Mutating an antibody Fv against a DUF4926 protein

The target is a DUF4926 domain-containing protein from Xanthomonadaceae. Its site combines a hydrophobic patch on several strands with arginines on the neighbouring loops and a helix.

Target sequence, possibly one domain of the protein: MSAIRELDVVRVISLEGMRCGLEERYARAPRIGDIAAVVMLLRAPKHADGYLCECVAEDGATCWLATFPRGSIEAVVATP

Starting antibody Fv: VH: QVQLQQSGTELKKPGASVKISCKATGYNFRMAFIEWIKQRPGHGLEWIGEIFAGDGDTNYNENFKGKATFTANTSSNTVYMQLSSLTSEDSAVYYCARKLGEYSPDYWGQGTLVTVSA VL: DIVMTQSQKFMSTSVGDRVSVTCKASQNIGGYYAWYQEKPGQSPKTLIYSYNYLKSGVPDRFTGSASGTDFTLTITNVQSEDLAEYFCQQNYSHPYTFGGGTKLEIK

Folding the sequences together gives this model.
Amino acid sequence: MSAIRELDVVRVISLEGMRCGLEERYARAPRIGDIAAVVMLLRAPKHADGYLCECVAEDGATCWLATFPRGSIEAVVATP
Amino acid sequence: QVQLQQSGTELKKPGASVKISCKATGYNFRMAFIEWIKQRPGHGLEWIGEIFAGDGDTNYNENFKGKATFTANTSSNTVYMQLSSLTSEDSAVYYCARKLGEYSPDYWGQGTLVTVSA
Amino acid sequence: DIVMTQSQKFMSTSVGDRVSVTCKASQNIGGYYAWYQEKPGQSPKTLIYSYNYLKSGVPDRFTGSASGTDFTLTITNVQSEDLAEYFCQQNYSHPYTFGGGTKLEIK
């Protein structure tokens, strides 16, 4: 599986294991298919990595900020 | 890369006020809290409060209500803290720090020394 | 207010050792805490944040752990550059509060 790094663009493919600690502050909850940027890698010894992701609405407003496990996101591949 | 750049050293007299800036770069300014922390020798670290840059919402430590006031300017990606009615007890290093989501602060500014003396 | 207590104000160790800095919360705070390192003449640096996550760029010889309200920062293979003061903080409930600090000396 390709490594996902900070600033990578990802697509949400599952809501399993998702955490959103400040959900009332955001415009909406995450949805499958959302495009987001990874803004923080969350690593601990003997723990699976977590990915704090940011989704911004088309008008520039923040739609949500939430943490996903690796299996709930996929990298958006750049087209040549 | 994430960077918080604070304004420089301030020398003030008792009764004056001071405004400290914290300019954020390298991330979406509107998505994060900026927290303010006071450090005095022998007194450790003390949380002053926080501002959510996206909407300007603030939370203050009760010990600093009336002393500290936070504002944010989204055009310049800058948060300000004003300290009013300065006394010698306000002499300290003041830090801004970014808090993203539910997680503890991860990036700190370089600190701003404020000295209050007659 | 939630009190964060670091009972050891000073600790001494040697290069290559394993050392643990402890912190106790006055109530359950879940995973909402952090560890900071402050080297002489420098601003604080985040080592460990909420849920024991290691800040990017921090060596993995730094680990956080928790048991109930007892929190531990463990440094393995201590290096001379680990000379610093270490603070815990809770961000569970306002006002957020810090431990009093533990100064680590390297012999």

All structures and outcomes here are model predictions, untested by experiment. Numbering is sequential along each chain. Binder residues carry the label VH or VL, and unlabelled residues belong to the target.

At the start, CDR-H3 covers V39, M40, L42, L52 and L65 and reaches R19. CDR-H1 meets E54, CDR-H2 faces R25, and CDR-L2 runs alongside R43. Each design is built from the best so far, called the reference, and compared with it.

The first design carries VL N52G, at a CDR-L2 asparagine that only grazes R43 and A44. It is predicted to be comparable to the starting Fv, which remains the reference. Glycine makes the same faint contact, suggesting that the asparagine side chain adds little.

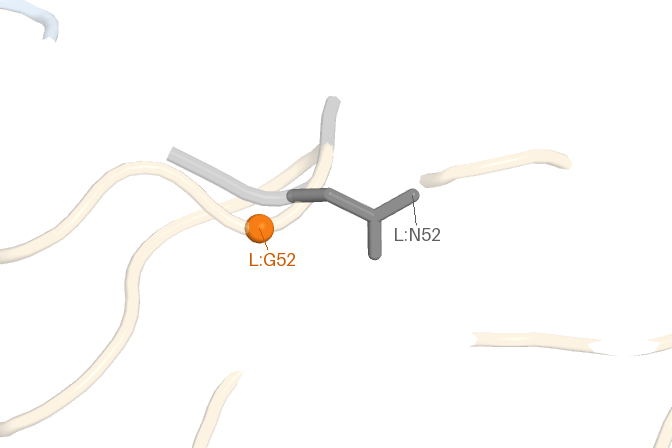
VL N52G, with the old side chain gray and the new one orange; target residues, blue in these close-ups, are too distant to be drawn here. These views use one predicted model apiece and draw its polar contacts as dashes; the text counts only contacts that most of the models share.

VH E102A removes a CDR-H3 glutamate that forms a salt bridge with R19 and rests against G21. The modelled complex is likely far looser, and the mutation is dropped. No reliable binding pose emerges, so new contacts cannot be described, but losing the negative charge beside R19 is a plausible cause.

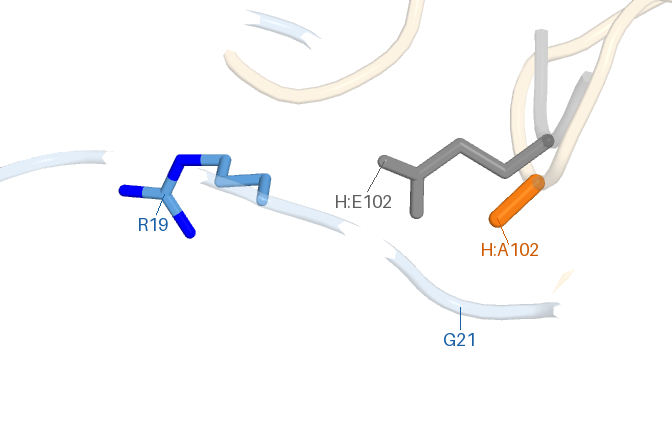
VH E102A, with target R19 and G21.

VH P105A replaces a CDR-H3 proline that has no consistent contact with the target. Predicted binding is essentially unchanged, and the reference stays. Alanine does not engage the target either, and the loop apparently manages without proline's rigidity.

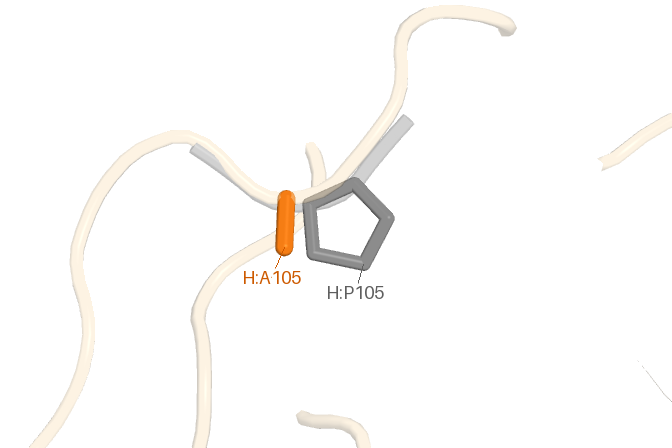
VH P105A, with no target residue near enough to draw.

VL Y49M changes a framework tyrosine that lies against M40 and L42 and hydrogen-bonds to the L41 backbone. The binder is predicted to hold the target more tightly, and this design becomes the reference. Methionine keeps only the M40 contact, but VL Y51 gains a backbone hydrogen bond with H47, and VL Y53 now meets H47 and G50. A slimmer, flexible side chain may let CDR-L2 settle against this target loop, so the benefit seems to arise among the mutation's neighbours.

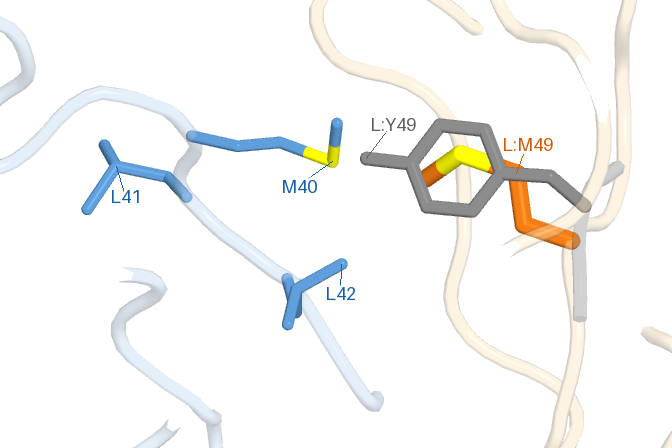
VL Y49M, with target M40, L41 and L42.

VL L54I alters a CDR-L2 leucine that touches R43 and shares a backbone-to-backbone hydrogen bond with it. The design is a comparable binder in the prediction and is not kept. Isoleucine preserves both interactions and reaches P45, while VL Y53 loses G50. A bond between backbones needs no particular side chain, which may explain the tolerance.

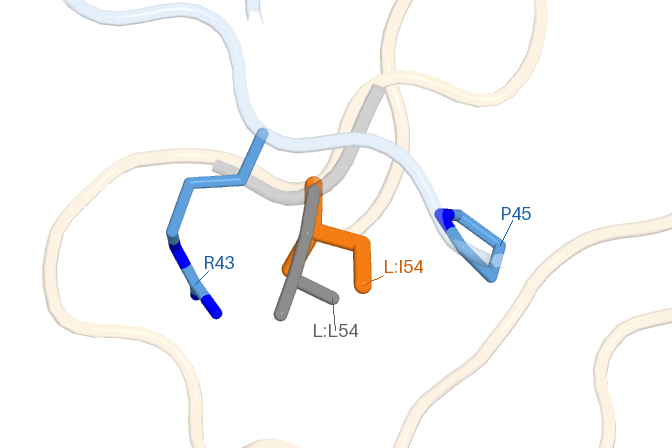
VL L54I, with target R43 and P45.

VH G101W puts the largest side chain at a CDR-H3 glycine that only skims L22, Y26 and L65. The complex is expected to be far looser, so glycine stays. Tryptophan contacts R19, C20, G21, L52, L65 and A66, but VH L100 loses L65, VH E102 no longer rests on R19, and VH M31 trades Y26 for V39. The ring probably displaces neighbours whose fit is worth more than its own new contacts.

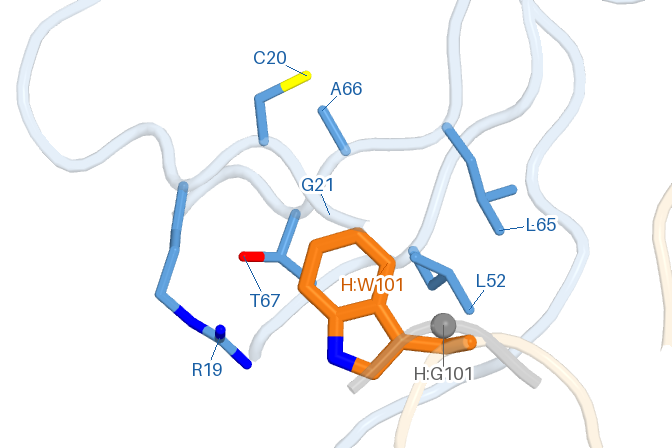
VH G101W, with target R19, C20, G21, L52, L65, A66 and T67.

VH D57V + VL L54N changes an aspartate salt-bridged to R25 and the leucine beside R43. Following these mutations, computed binding is about the same, and neither is kept. Valine hardly reaches R25, while asparagine retains the R43 interactions and, along with VL D60, touches P45. This salt bridge may be dispensable because VH D55 also pairs with R25, though the VL gains could mask a cost.

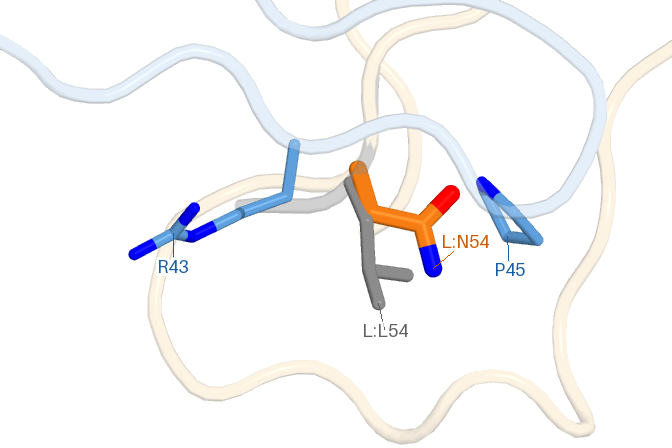
VL L54N, with target R43 and P45.

VH F33Q + VH L100V changes a CDR-H1 phenylalanine lying against R25 and the CDR-H3 leucine covering V39, M40, L52 and L65. In the model, the binder holds about as tightly, and the reference stands. Glutamine only brushes R25, and valine keeps all the leucine's partners except V39. VH M31 picks up V39 and VH Y103 picks up M40, which may offset losses that include the bond between VL Y51 and H47.

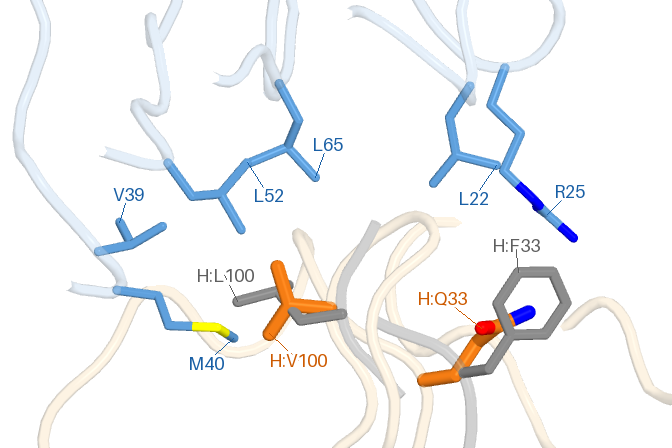
VH F33Q + VH L100V, with target L22, R25, V39, M40, L52 and L65.

VL L54E places a negative charge where leucine touches R43 and bonds to its backbone. The predicted result is a comparable binder, and leucine stays. Glutamate keeps the backbone bond and touches P45 but forms no salt bridge, while VL D60 loses its own bridge to R43. An acid placed near an arginine does not necessarily pair with it.

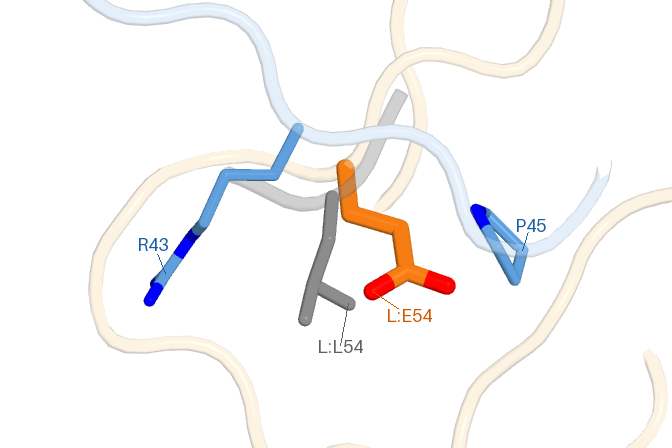
VL L54E, with target R43 and P45.

VL L54H swaps the same leucine beside R43 for a polar ring. The modelled complex is likely no different, and the reference is retained. Histidine also keeps the backbone bond and meets P45, again with loss of the VL D60 salt bridge. This position seems to contribute mainly through its backbone.

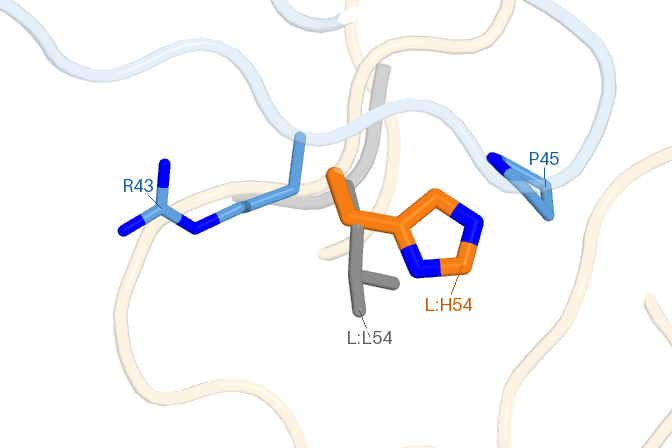
VL L54H, with target R43 and P45.

VH Y103K + VL Y53K replaces two tyrosines. VH Y103 contacts L42, L52 and T67, with a hydrogen bond to T67, while VL Y53 spreads over L42, R43, A44, H47, D49 and G50. Predicted binding is severely impaired, and the pair is discarded. The model finds no dependable pose. Lysines probably substitute poorly for broad rings on a hydrophobic surface bordered by arginines, although the damage cannot be assigned to either mutation.

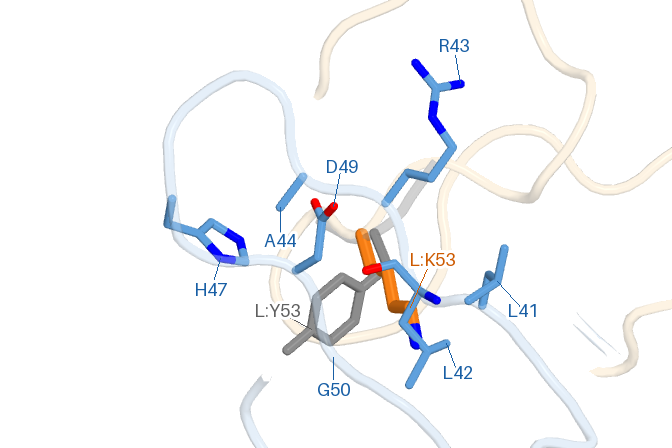
VL Y53K laid onto the reference's pose, with target L42, R43, A44, H47, D49 and G50.

VH M31L changes a CDR-H1 methionine that touches Y26, E54, T62 and L65. With leucine, the binder is expected to bind more tightly, and it becomes the reference. Leucine sits against V39, E54 and L65, while VH Y103 gains M40 and VL T63 gains K46. The branched side chain may fit the edge of the hydrophobic patch better, enough to outweigh VH N28 leaving E54 and VH L100 leaving L65.

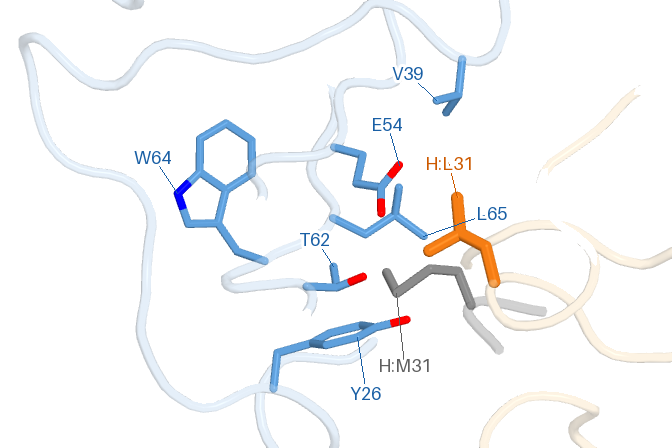
VH M31L, with target Y26, V39, E54, T62, W64 and L65.

VH F52E + VH L100A changes the CDR-H2 phenylalanine against R25 and the leucine now covering M40 and L52. This is predicted to be a far weaker binder and is set aside. The glutamate forms a salt bridge with R25, but VH D55 and VH D57 lose theirs. Alanine scarcely reaches the hydrophobic patch, and VH D106 comes close to the like-charged E6. Both lost hydrophobic cover and crowded negative charges could contribute.

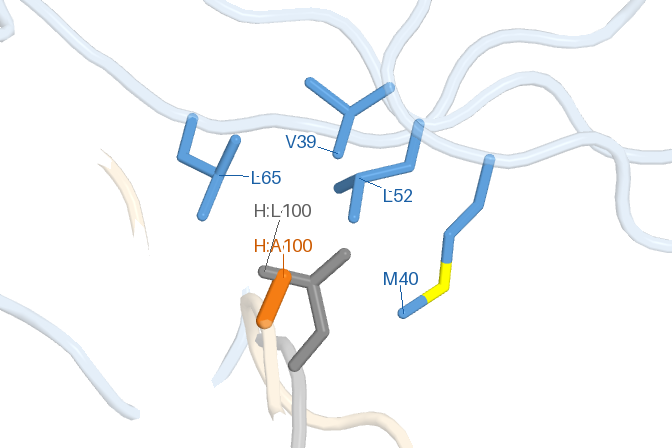
VH L100A, with target V39, M40, L52 and L65.

VH L100V + VH E102D shortens both the leucine on M40 and L52 and the glutamate, which in this reference touches R19 and G21 without a salt bridge. The computed complex is likely looser, so the reference stays. Valine contacts M40, L52 and L65, and aspartate bridges to R19 while touching G21 and L22. However, VH Y103 no longer lies against M40 and T67, and VL T63 loses K46. Shortening both residues together may unsettle CDR-H3.

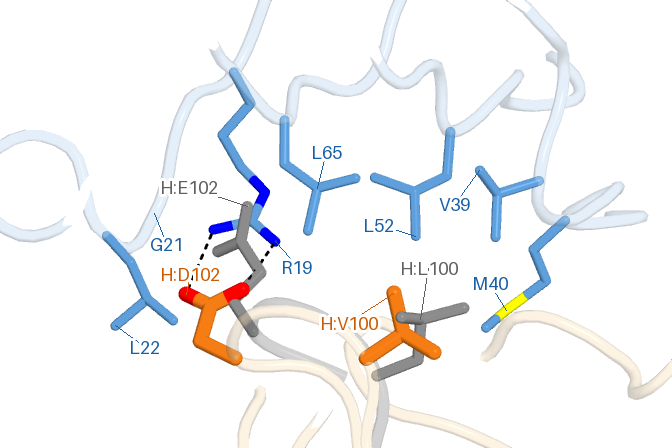
VH L100V + VH E102D, with target R19, G21, L22, V39, M40, L52 and L65.

VL Y51W + VL Y53M alters two CDR-L2 tyrosines. The first touches R19 and has a backbone hydrogen bond with H47, and the second covers L42, A44, H47 and G50. The complex shows greatly impaired binding in the prediction, and both tyrosines stay. Tryptophan merely grazes A44, and methionine reaches L42, R43 and A44. Neither engages H47, and CDR-H3 loses contacts with G21, M40 and T67, suggesting that the pair disturbs the fit of both chains.

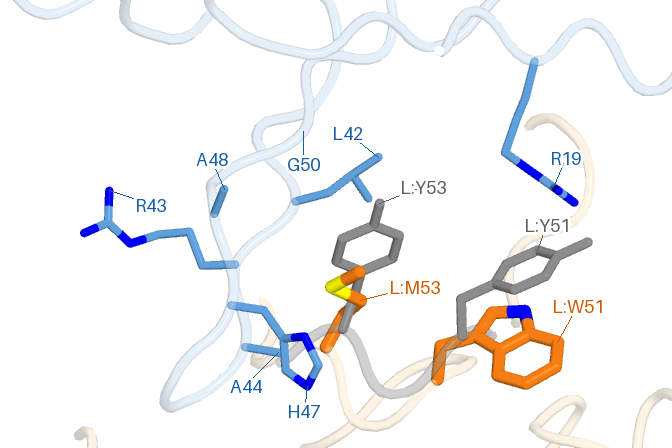
VL Y51W + VL Y53M, with target R19, L42, R43, A44, H47 and G50.

VH L31V + VL L54E changes the leucine on V39, E54 and L65 and the leucine on R43 and P45. The binder is predicted to bind less tightly, and the pair is not kept. Valine leaves V39 and L65 for Y26 and T62, and VH Y103 loses M40. Glutamate keeps the backbone bond and this time forms a salt bridge with R43. Since VL L54E alone is neutral in an earlier reference, valine's shorter reach is the likelier cause, though it is not tested alone.

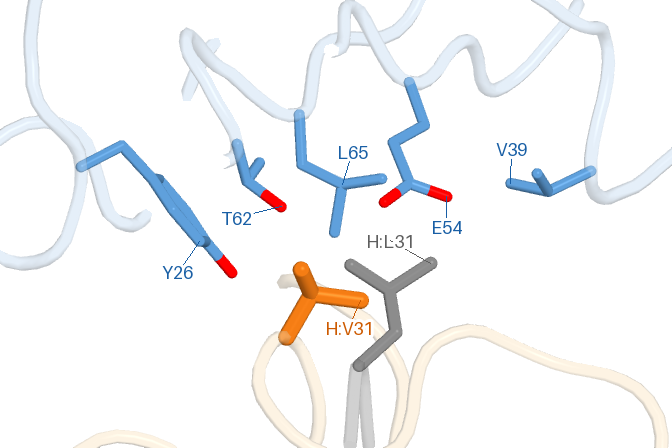
VH L31V, with target Y26, V39, E54, T62 and L65.

VH E102D + VL K55Q changes the glutamate against R19 and G21 and a CDR-L2 lysine at the fringe of R43. The design is predicted to be a stronger binder and becomes the reference. Aspartate bridges to R19 and touches G21 and L22, while VH Y103 leans on R19 and VL Y32 hydrogen-bonds to it. Some packing against M40, K46 and T67 is lost. The shorter acid may organise the binder around R19, and glutamine may ease repulsion near R43. Neither earns sole credit, especially as VH E102D fares worse when paired with VH L100V.

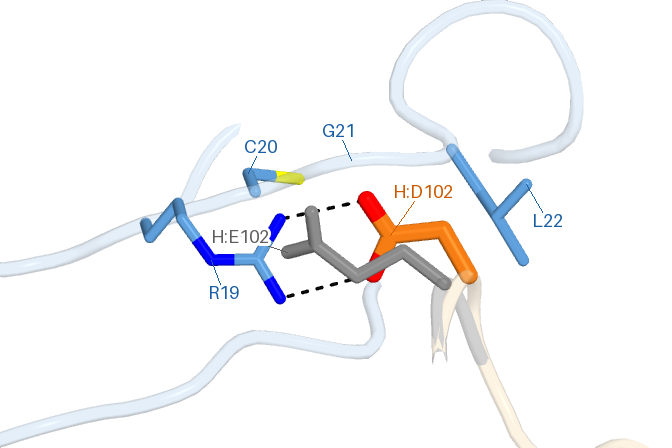
VH E102D, with target R19, C20, G21 and L22.

The best design overall is this last one, carrying VH M31L + VH E102D + VL Y49M + VL K55Q. It is predicted to bind far better than the starting Fv, and its interface is modelled with confidence.

Final sequences: VH: QVQLQQSGTELKKPGASVKISCKATGYNFRLAFIEWIKQRPGHGLEWIGEIFAGDGDTNYNENFKGKATFTANTSSNTVYMQLSSLTSEDSAVYYCARKLGDYSPDYWGQGTLVTVSA VL: DIVMTQSQKFMSTSVGDRVSVTCKASQNIGGYYAWYQEKPGQSPKTLIMSYNYLQSGVPDRFTGSASGTDFTLTITNVQSEDLAEYFCQQNYSHPYTFGGGTKLEIK

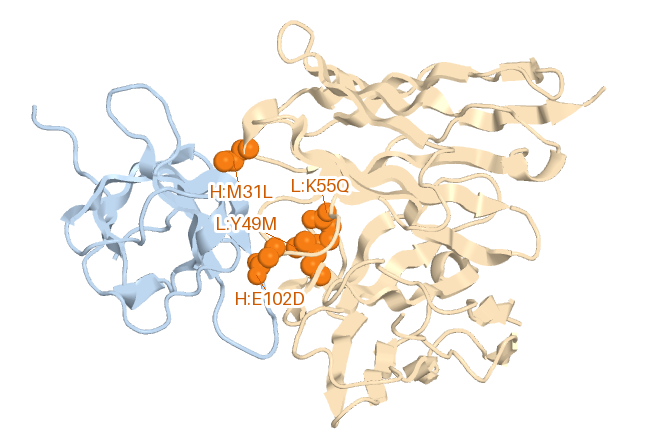
The whole final complex, with the target pale blue, the binder pale orange and the side chains that differ from the start as orange spheres.

Against this target, the predictions favor hydrophobic cover on the strands and acidic partners for the surrounding arginines. Leucine is the preferred residue of those tried at VH 31, against V39. Leucine also suits VH 100, over M40 and L52, where valine is tolerated in only one of its pairings. R19 calls for an acid at VH 102, supported by tyrosines at VH 103, VL 32 and VL 51. R25 is met by VH F52, VH D55 and VH D57, the last apparently replaceable.

Along the loop from R43 to G50, the predictions favor keeping VL Y51 and VL Y53, with methionine nearby at VL 49. VL 54 bonds through its backbone and accepts varied side chains, and the best design has a neutral glutamine at VL 55. The single changes to avoid are tryptophan at VH 101 and alanine at VH 102. On the less direct evidence of paired mutations, the predictions also argue against replacing the interface tyrosines at VH 103, VL 51 and VL 53, shrinking VH 31 to valine or VH 100 to alanine, and crowding another acid beside R25.